How do you grip a surface where greasy side chains and strand backbone lie right beside charged groups? A binder has to cover the first without leaving the others short of hydrogen-bond partners. That is the problem this site on a Negativicutes phosphoesterase poses for an 89-residue helical minibinder. No affinity measurements back what follows: structures and outcomes are all computed.

Target sequence: MRIGVISDTHGVKKAMDRVILDAGKVDLWLHAGDYSQDAPYLEAKTGVPVYAVCGNCDVYEDRGPVELVTKLEGTTLAMVHGNRYVSRSRWDNLIYWGQEKNAQVVVFGHIHTPVNEVIDGILVINPGSAAKPRGDVPTYGILTLEKGRAPFFEVRELAK

Starting binder: SRRERMREFAREFIREFFRIYAPANPRRVYRALKRFFRENAGVEDPDELYRRLRDYYVEKFGEKYRIVFESNSYLREVMVELYRRRVQQ

The two are predicted to dock like this:
């Protein structure tokens, strides 16, 4: 299963269009928030399902969850925007949350910087932002999930 | 009554569905799910109800959405658990 991972798109359709073109065919999308309302655009343009969580800029409680815990290809995946978990100690609260959910993969957004790390046996990933990167390089990610294989994440950089 | 328990079950499942999955057209999906549960209120097996939901959703929104129901065992588990708690008590 090839999964597009995107976050912090902030309504910028051109940024999403660039991601869509670069990613090619995916089986589904994960959108880690800001704005979860960008998910309908992404689904309409690609014709594939989009899972999304609300970020701190999302105001509609009935439009999507604050947190998502799901299983894909036998892998437990937990996704949250991350605005309430990121602190000076980096990601300690995010890791504790992921452990509480029995997650093998934790997906977050918020910081507009890509992350691809294994921490305490959990693959912790952030696609960064294609719209408003904290650095100068717009990014998104591709997550590969296959039964019987470790999750694999690739950060993809887009040309300026 | 069973009818009231089915309505409560349906409301809770639809809420959990949107917690697990954020469709592009949430109003259209919400109305479709409400109609589905109304038309299938008599189904007494939650595994059959789930298979019917999958087929209904795929027919209405397209074959690409089959993966939502077939590669995501969590959604099925939520339906079965809520049905046991709300309808089979």
């Amino acid at each position: 299963m090839r999964i597009g991972v995107i976050s912090d798109t902030h309504g910028v359709k051109k940024a999403m269009d660039r991601v869509i073109l670069d990613a090619g065919k995916v089986d589904l999308w994960l959108h880690a928030g800001d704005y979860s309302q960008d998910a309908p655009y992404l689904e309409a343009k690609t014709g594939v399902p989009v899972y999304a969580v609300c970020g701190n800029c999302d105001v509609y409680e009935d439009r999507g969850p604050v947190e998502l815990v799901t299983k894909l290809e036998g892998t437990t995946l937990a996704m949250v925007h991350g605005n309430r978990y990121v602190s000076r100690s980096r990601w300690d609260n995010l890791i504790y949350w992921g452990q509480e959910k029995n997650a093998q993969v934790v997906v977050f957004g918020h910081i507009h910087t890509p992350v691809n790390e294994v921490i305490d046996g959990i693959l912790v990933i952030n696609p960064g932002s294609a719209a408003k990167p904290r650095g100068d390089v717009p990014t998104y990610g591709i997550l590969t999930l296959e039964k019987g294989r470790a999750p694999f994440f690739e950060v993809r950089e887009l040309a300026k | 009554s069973r009818r009231e328990r089915m309505r409560e079950f349906a409301r809770e499942f639809i809420r959990e569905f949107f917690r697990i999955y954020a469709p592009a057209n949430p109003r259209r999906v919400y109305r479709a799910l409400k109609r589905f549960f109304r038309e299938n209120a008599g189904v007494e097996d939650p595994d059959e109800l789930y298979r019917r939901l999958r087929d209904y959703y795929v027919e209405k929104f397209g074959e690409k959405y089959r993966i939502v129901f077939e590669s995501n065992s969590y959604l099925r588990e939520v339906m079965v658990e809520l049905y046991r708690r709300r309808v089979q008590q």

The first design changes the binder's loop residue Ser73, which only grazes target Lys71, to Arg. In silico, affinity declines relative to the starting binder. No reliable pose emerges, and placing a positive charge near that lysine may be why.

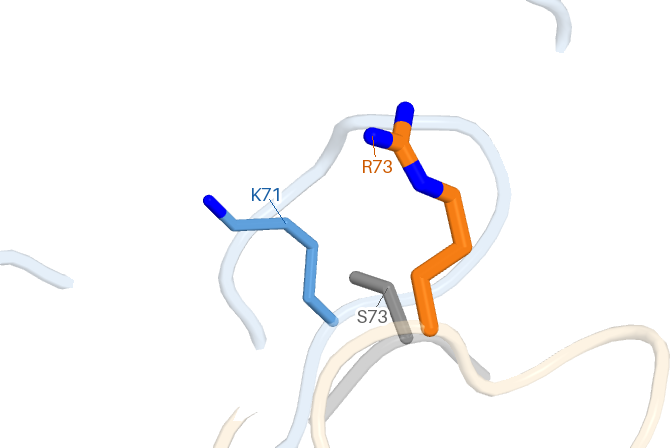
Ser73 to Arg beside target Lys71, with the old side chain gray, the new one orange and target residues blue. Only one of the repeated predictions is pictured each time, with dashes for its possible hydrogen bonds; a bond that most other predictions lack is treated as absent in the text.

Next is Ile20 to Tyr in binder helix 1, where Ile brushes target Tyr51, Leu68 and Thr70. Here's the takeaway: predicted binding deteriorates. The placement becomes uncertain, perhaps because the ring is too bulky against these strands.

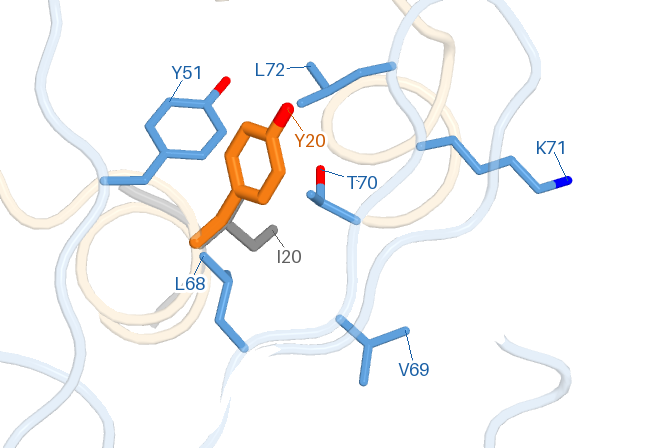
Ile20 to Tyr, overlaid on the earlier pose, near target Tyr51, Leu68 and Thr70.

Ser71, in binder helix 4, lightly touches target Met1, Lys71, Leu72 and Glu73. Ser71 to Thr versus the starting binder: much stronger in the prediction. Thr packs against Met1, its extra methyl probably supplying a nonpolar contact that Ser cannot. This becomes the current lead.

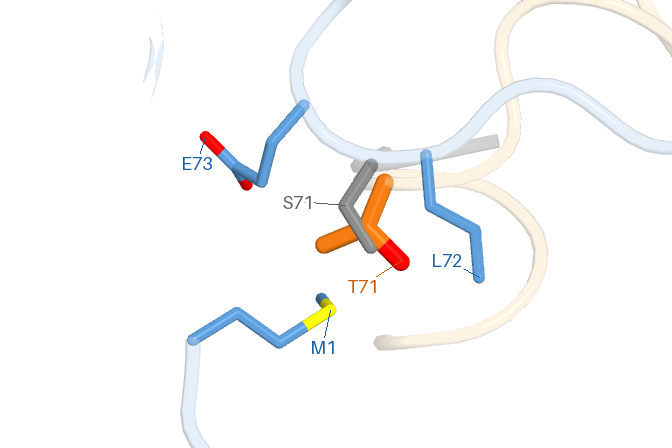
Ser71 to Thr among target Met1, Leu72 and Glu73.

Ala22 to Thr alters a binder loop residue resting on target Pro65. Computed affinity falls far below the current lead's. With no dependable pose to inspect, I can only infer that a branched side chain crowds this spot.

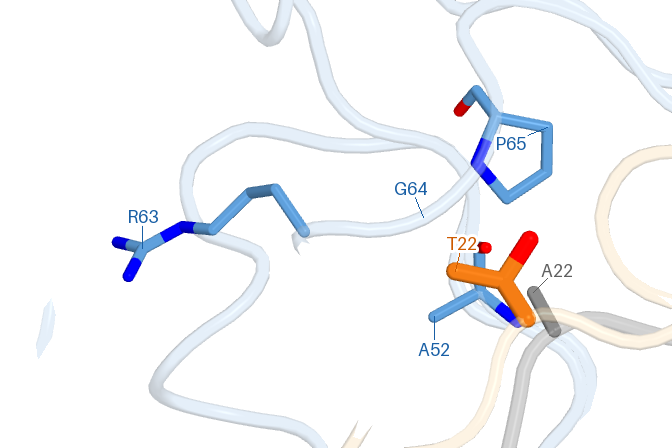
Ala22 to Thr, overlaid on the earlier pose, near target Ala52 and Pro65.

Now two binder replacements come together, Val68 to Lys and Asn72 to Arg. Val68 lies against target Pro49 and Tyr51, while Asn72 hydrogen-bonds to Tyr51 and Thr70 and contacts Leu72. The upshot is that predicted binding deteriorates sharply. The pose is unresolved. Long cations seem ill suited to either job, but their effects cannot be separated.

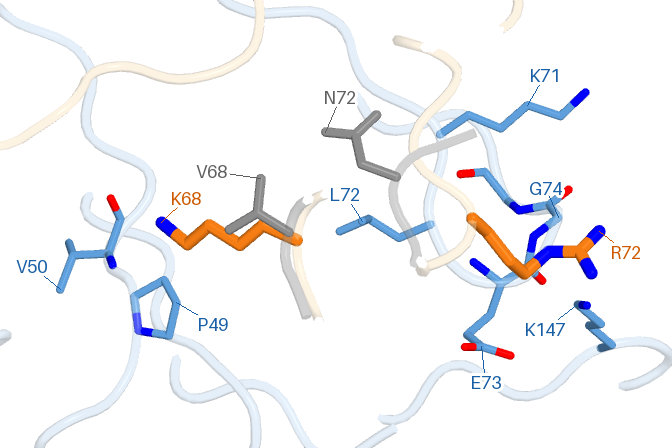
Val68 to Lys and Asn72 to Arg, overlaid on the earlier pose, near target Pro49, Lys71 and Leu72.

Another design pairs Val68 to Ile with Ser73 to Glu. In the current lead, Val68 covers target Pro49 and Tyr51, and Ser73 shares a backbone hydrogen bond with target Lys71. Against that lead, the pair is predicted to bind more strongly. Ile keeps both packing partners. Glu keeps the backbone bond, leans on Lys71 and hydrogen-bonds to the backbone of target Glu73 and Gly74. Either replacement could be responsible, and both carry forward.

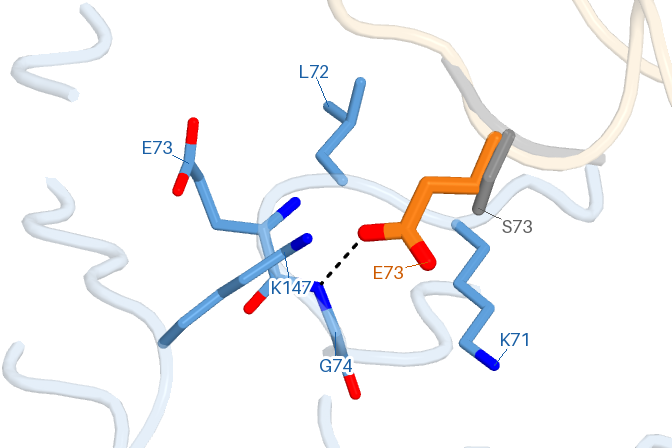
Ser73 to Glu beside target Lys71, Glu73 and Gly74.

Asn72 to Asp puts a charge on the binder side chain that hydrogen-bonds to target Tyr51 and Thr70. In silico, affinity drops steeply from the current lead's. Asp retains both bonds and adds packing on target Tyr51 and Leu72, yet backbone hydrogen bonds from binder Arg19, Ile20 and Ala22 to target Val69, Thr70 and Ala52, respectively, disappear. A carboxylate cannot donate hydrogen bonds as an amide does and is costlier to bury, which may unsettle the neighborhood.

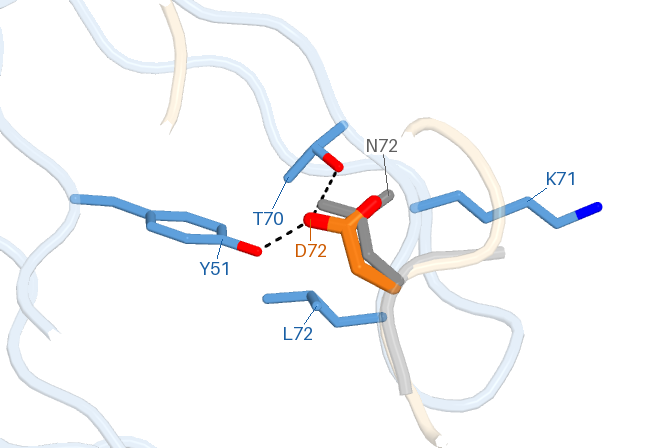
Asn72 to Asp with target Tyr51, Thr70 and Leu72.

The following design combines Tyr21 to Phe with Asn72 to Asp. Binder Tyr21 sits against target Tyr51, and Asn72 bonds to Tyr51 and Thr70. The takeaway: modelled binding deteriorates badly. No trustworthy pose remains. Since Asp72 is damaging alone, this says little about the Tyr21 hydroxyl.

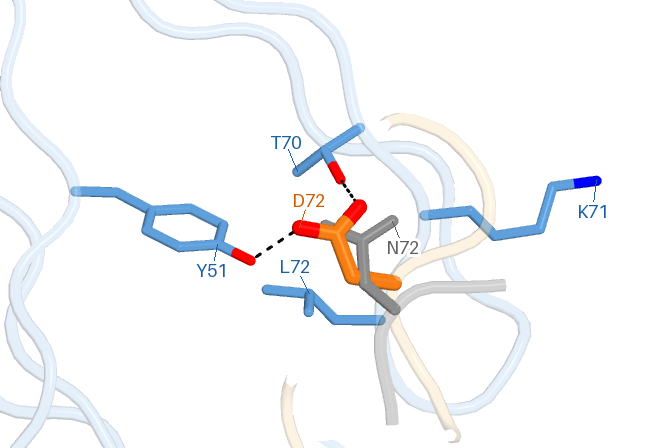
Asn72 to Asp, from the paired replacement, near target Tyr51 and Thr70.

Tyr83, in binder helix 5, has no lasting target contact. Tyr83 to Phe versus the current lead: predicted to be far weaker. The complex has no convincing arrangement. Interface contacts don't explain this, though the hydroxyl might support the binder's own fold.

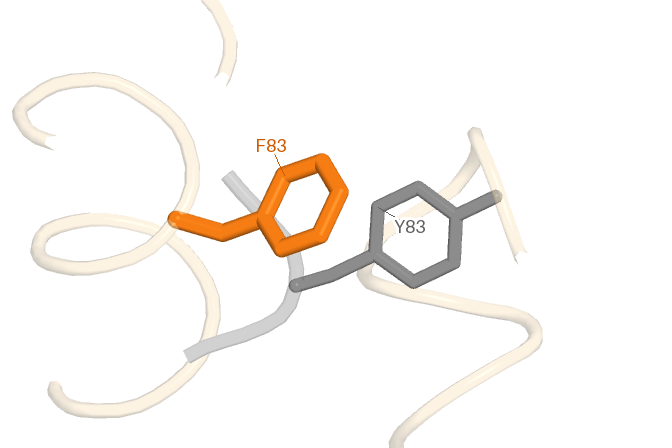
Tyr83 to Phe, with no target residue close enough to draw.

Leu82 to Ile changes its neighbor, also without a steady target contact. Computed affinity improves over the current lead. Ile makes no steady contact either, but elsewhere binder Arg27 gains a salt bridge to target Asp62, binder Tyr30 meets target Tyr60, and binder Lys64 hydrogen-bonds to the backbone of target Glu43. Altered helix packing could be the link. This design takes over as the current lead.

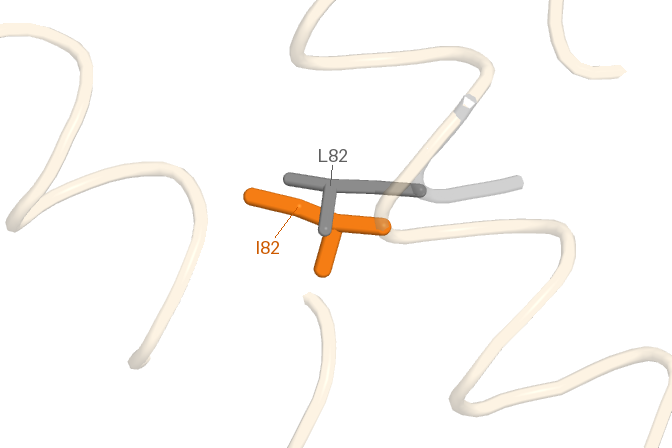
Leu82 to Ile, with no target residue within drawing range.

Tyr30 to Phe removes the hydroxyl from the helix 2 ring that lies on target Tyr60. The result: predicted binding holds steady. Phe has no persistent target contact, suggesting that this packing adds little. The lead keeps Tyr.

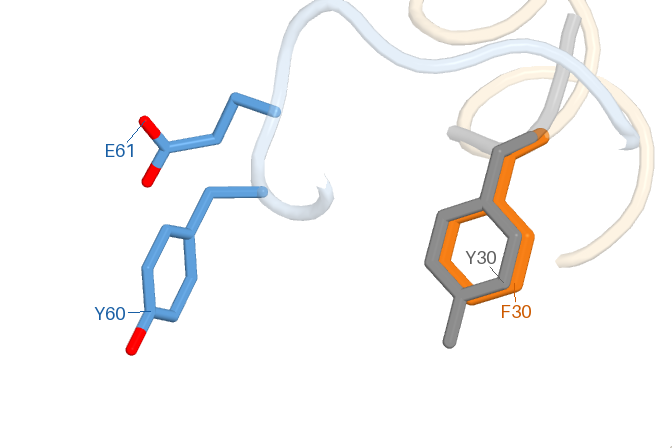
Tyr30 to Phe near target Tyr60 and Glu61.

Binder Ala22 now shares a backbone hydrogen bond with target Ala52 and nestles against Pro65 and Leu68. Ala22 to Ile versus the current lead: much weaker, as modelled. The binder shifts, and Ile lands on target Ser36, Pro40 and Gly64. Binder Tyr21 and Ala24 gain hydrogen bonds to target Glu43, but the backbone bonds to target Val69 and Thr70 go, and Ala24 trades target Ala39 for Ala44. As with Thr, the likely trouble is too little room for a branched side chain.

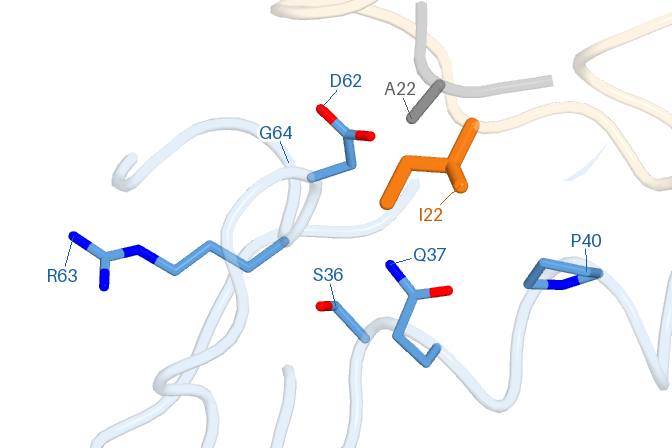
Ala22 to Ile near target Ser36, Pro40 and Gly64, with the old binder overlaid on the new pose.

Phe18 to Met arrives with Arg27 to Lys. Binder Phe18 contacts target Val59, and Arg27 forms the salt bridge to target Asp62. In silico, affinity is on par with the current lead's. Met merely skims target Pro65 and binder Tyr30 loses its contact, while Lys packs on Asp62 and preserves the bridge. Either cation apparently serves, although opposing effects could cancel. Neither replacement is kept.

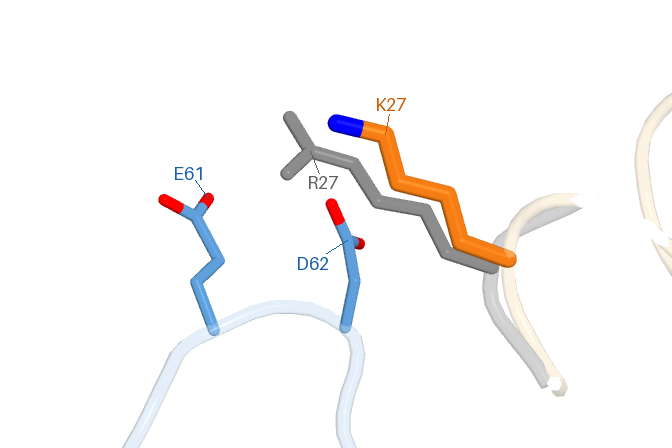
Arg27 to Lys beside target Glu61 and Asp62.

Thr71 to Ser takes the methyl off the binder residue lying against target Met1. Here's the takeaway: predicted binding deteriorates greatly. Ser makes only glancing contacts, and the interactions of binder Arg27 and Tyr30 vanish along with the Lys64 hydrogen bond. That methyl seems to help seat the whole binder.

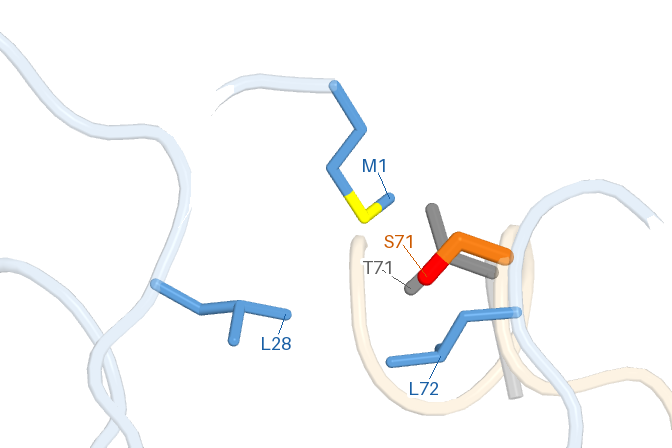
Thr71 to Ser near target Met1, Leu28 and Leu72.

Thr71 to Gly removes that side chain, which rests on target Met1, altogether. Versus the current lead, it is computed to be far weaker. No credible pose is found. Lost packing fits the Ser result, and Gly may also loosen the helix.

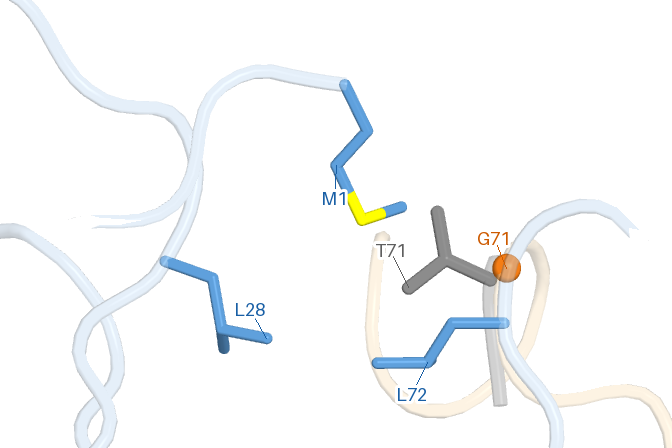
Thr71 to Gly near target Met1, Leu28 and Leu72.

Ala24 to Lys lengthens a binder loop residue tucked against target Ala39, Pro40 and Glu43. In silico, affinity declines heavily relative to the current lead. The binding position is uncertain. Lys might have paired with Glu43, but presumably there is too little space against this helix.

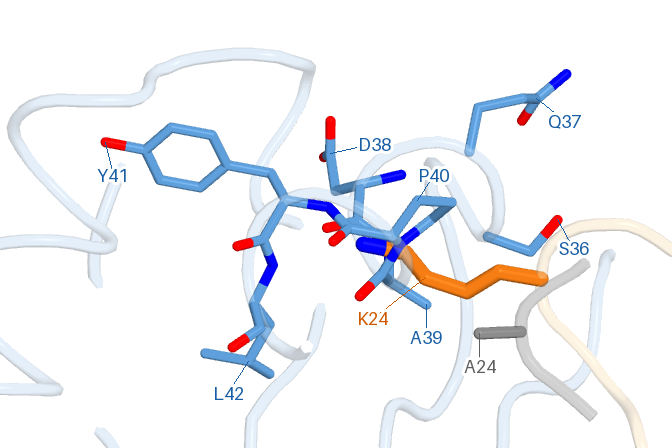
Ala24 to Lys, overlaid on the earlier pose, near target Ala39 and Pro40.

The best design overall carries Val68 to Ile, Ser71 to Thr, Ser73 to Glu and Leu82 to Ile. It is predicted to bind far better than the starting binder, with a confidently modelled interface.

Final binder: SRRERMREFAREFIREFFRIYAPANPRRVYRALKRFFRENAGVEDPDELYRRLRDYYVEKFGEKYRIIFETNEYLREVMVEIYRRRVQQ

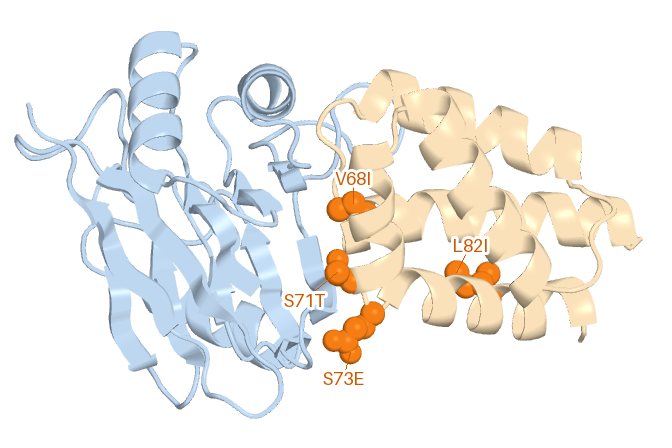
The final complex, with the target pale blue, the binder pale orange and side chains that differ from the start as orange spheres.

So what does this target want? The predictions favor close backbone contact, with binder residues 19, 20 and 22 hydrogen-bonding to target Val69, Thr70 and Ala52. Around them, they favor small Ala at binder positions 22 and 24, and Ile over Tyr at 20. Target Pro49 and Tyr51 take nonpolar cover from binder Ile68, helped by Tyr21 and Tyr65, the latter also bonding to target Glu43. Thr at binder 71 suits target Met1, and neutral Asn at 72 suits target Tyr51 and Thr70. Binder Glu73 fits beside target Lys71, though its contribution is never isolated, and either Arg or Lys at binder 27 reaches target Asp62.

The predictions argue against enlarging binder positions 22 or 24, shrinking 71, charging 72 or putting Arg at 73. They also favor Ile82 and Tyr83, so even binder residues with no steady target contact deserve care.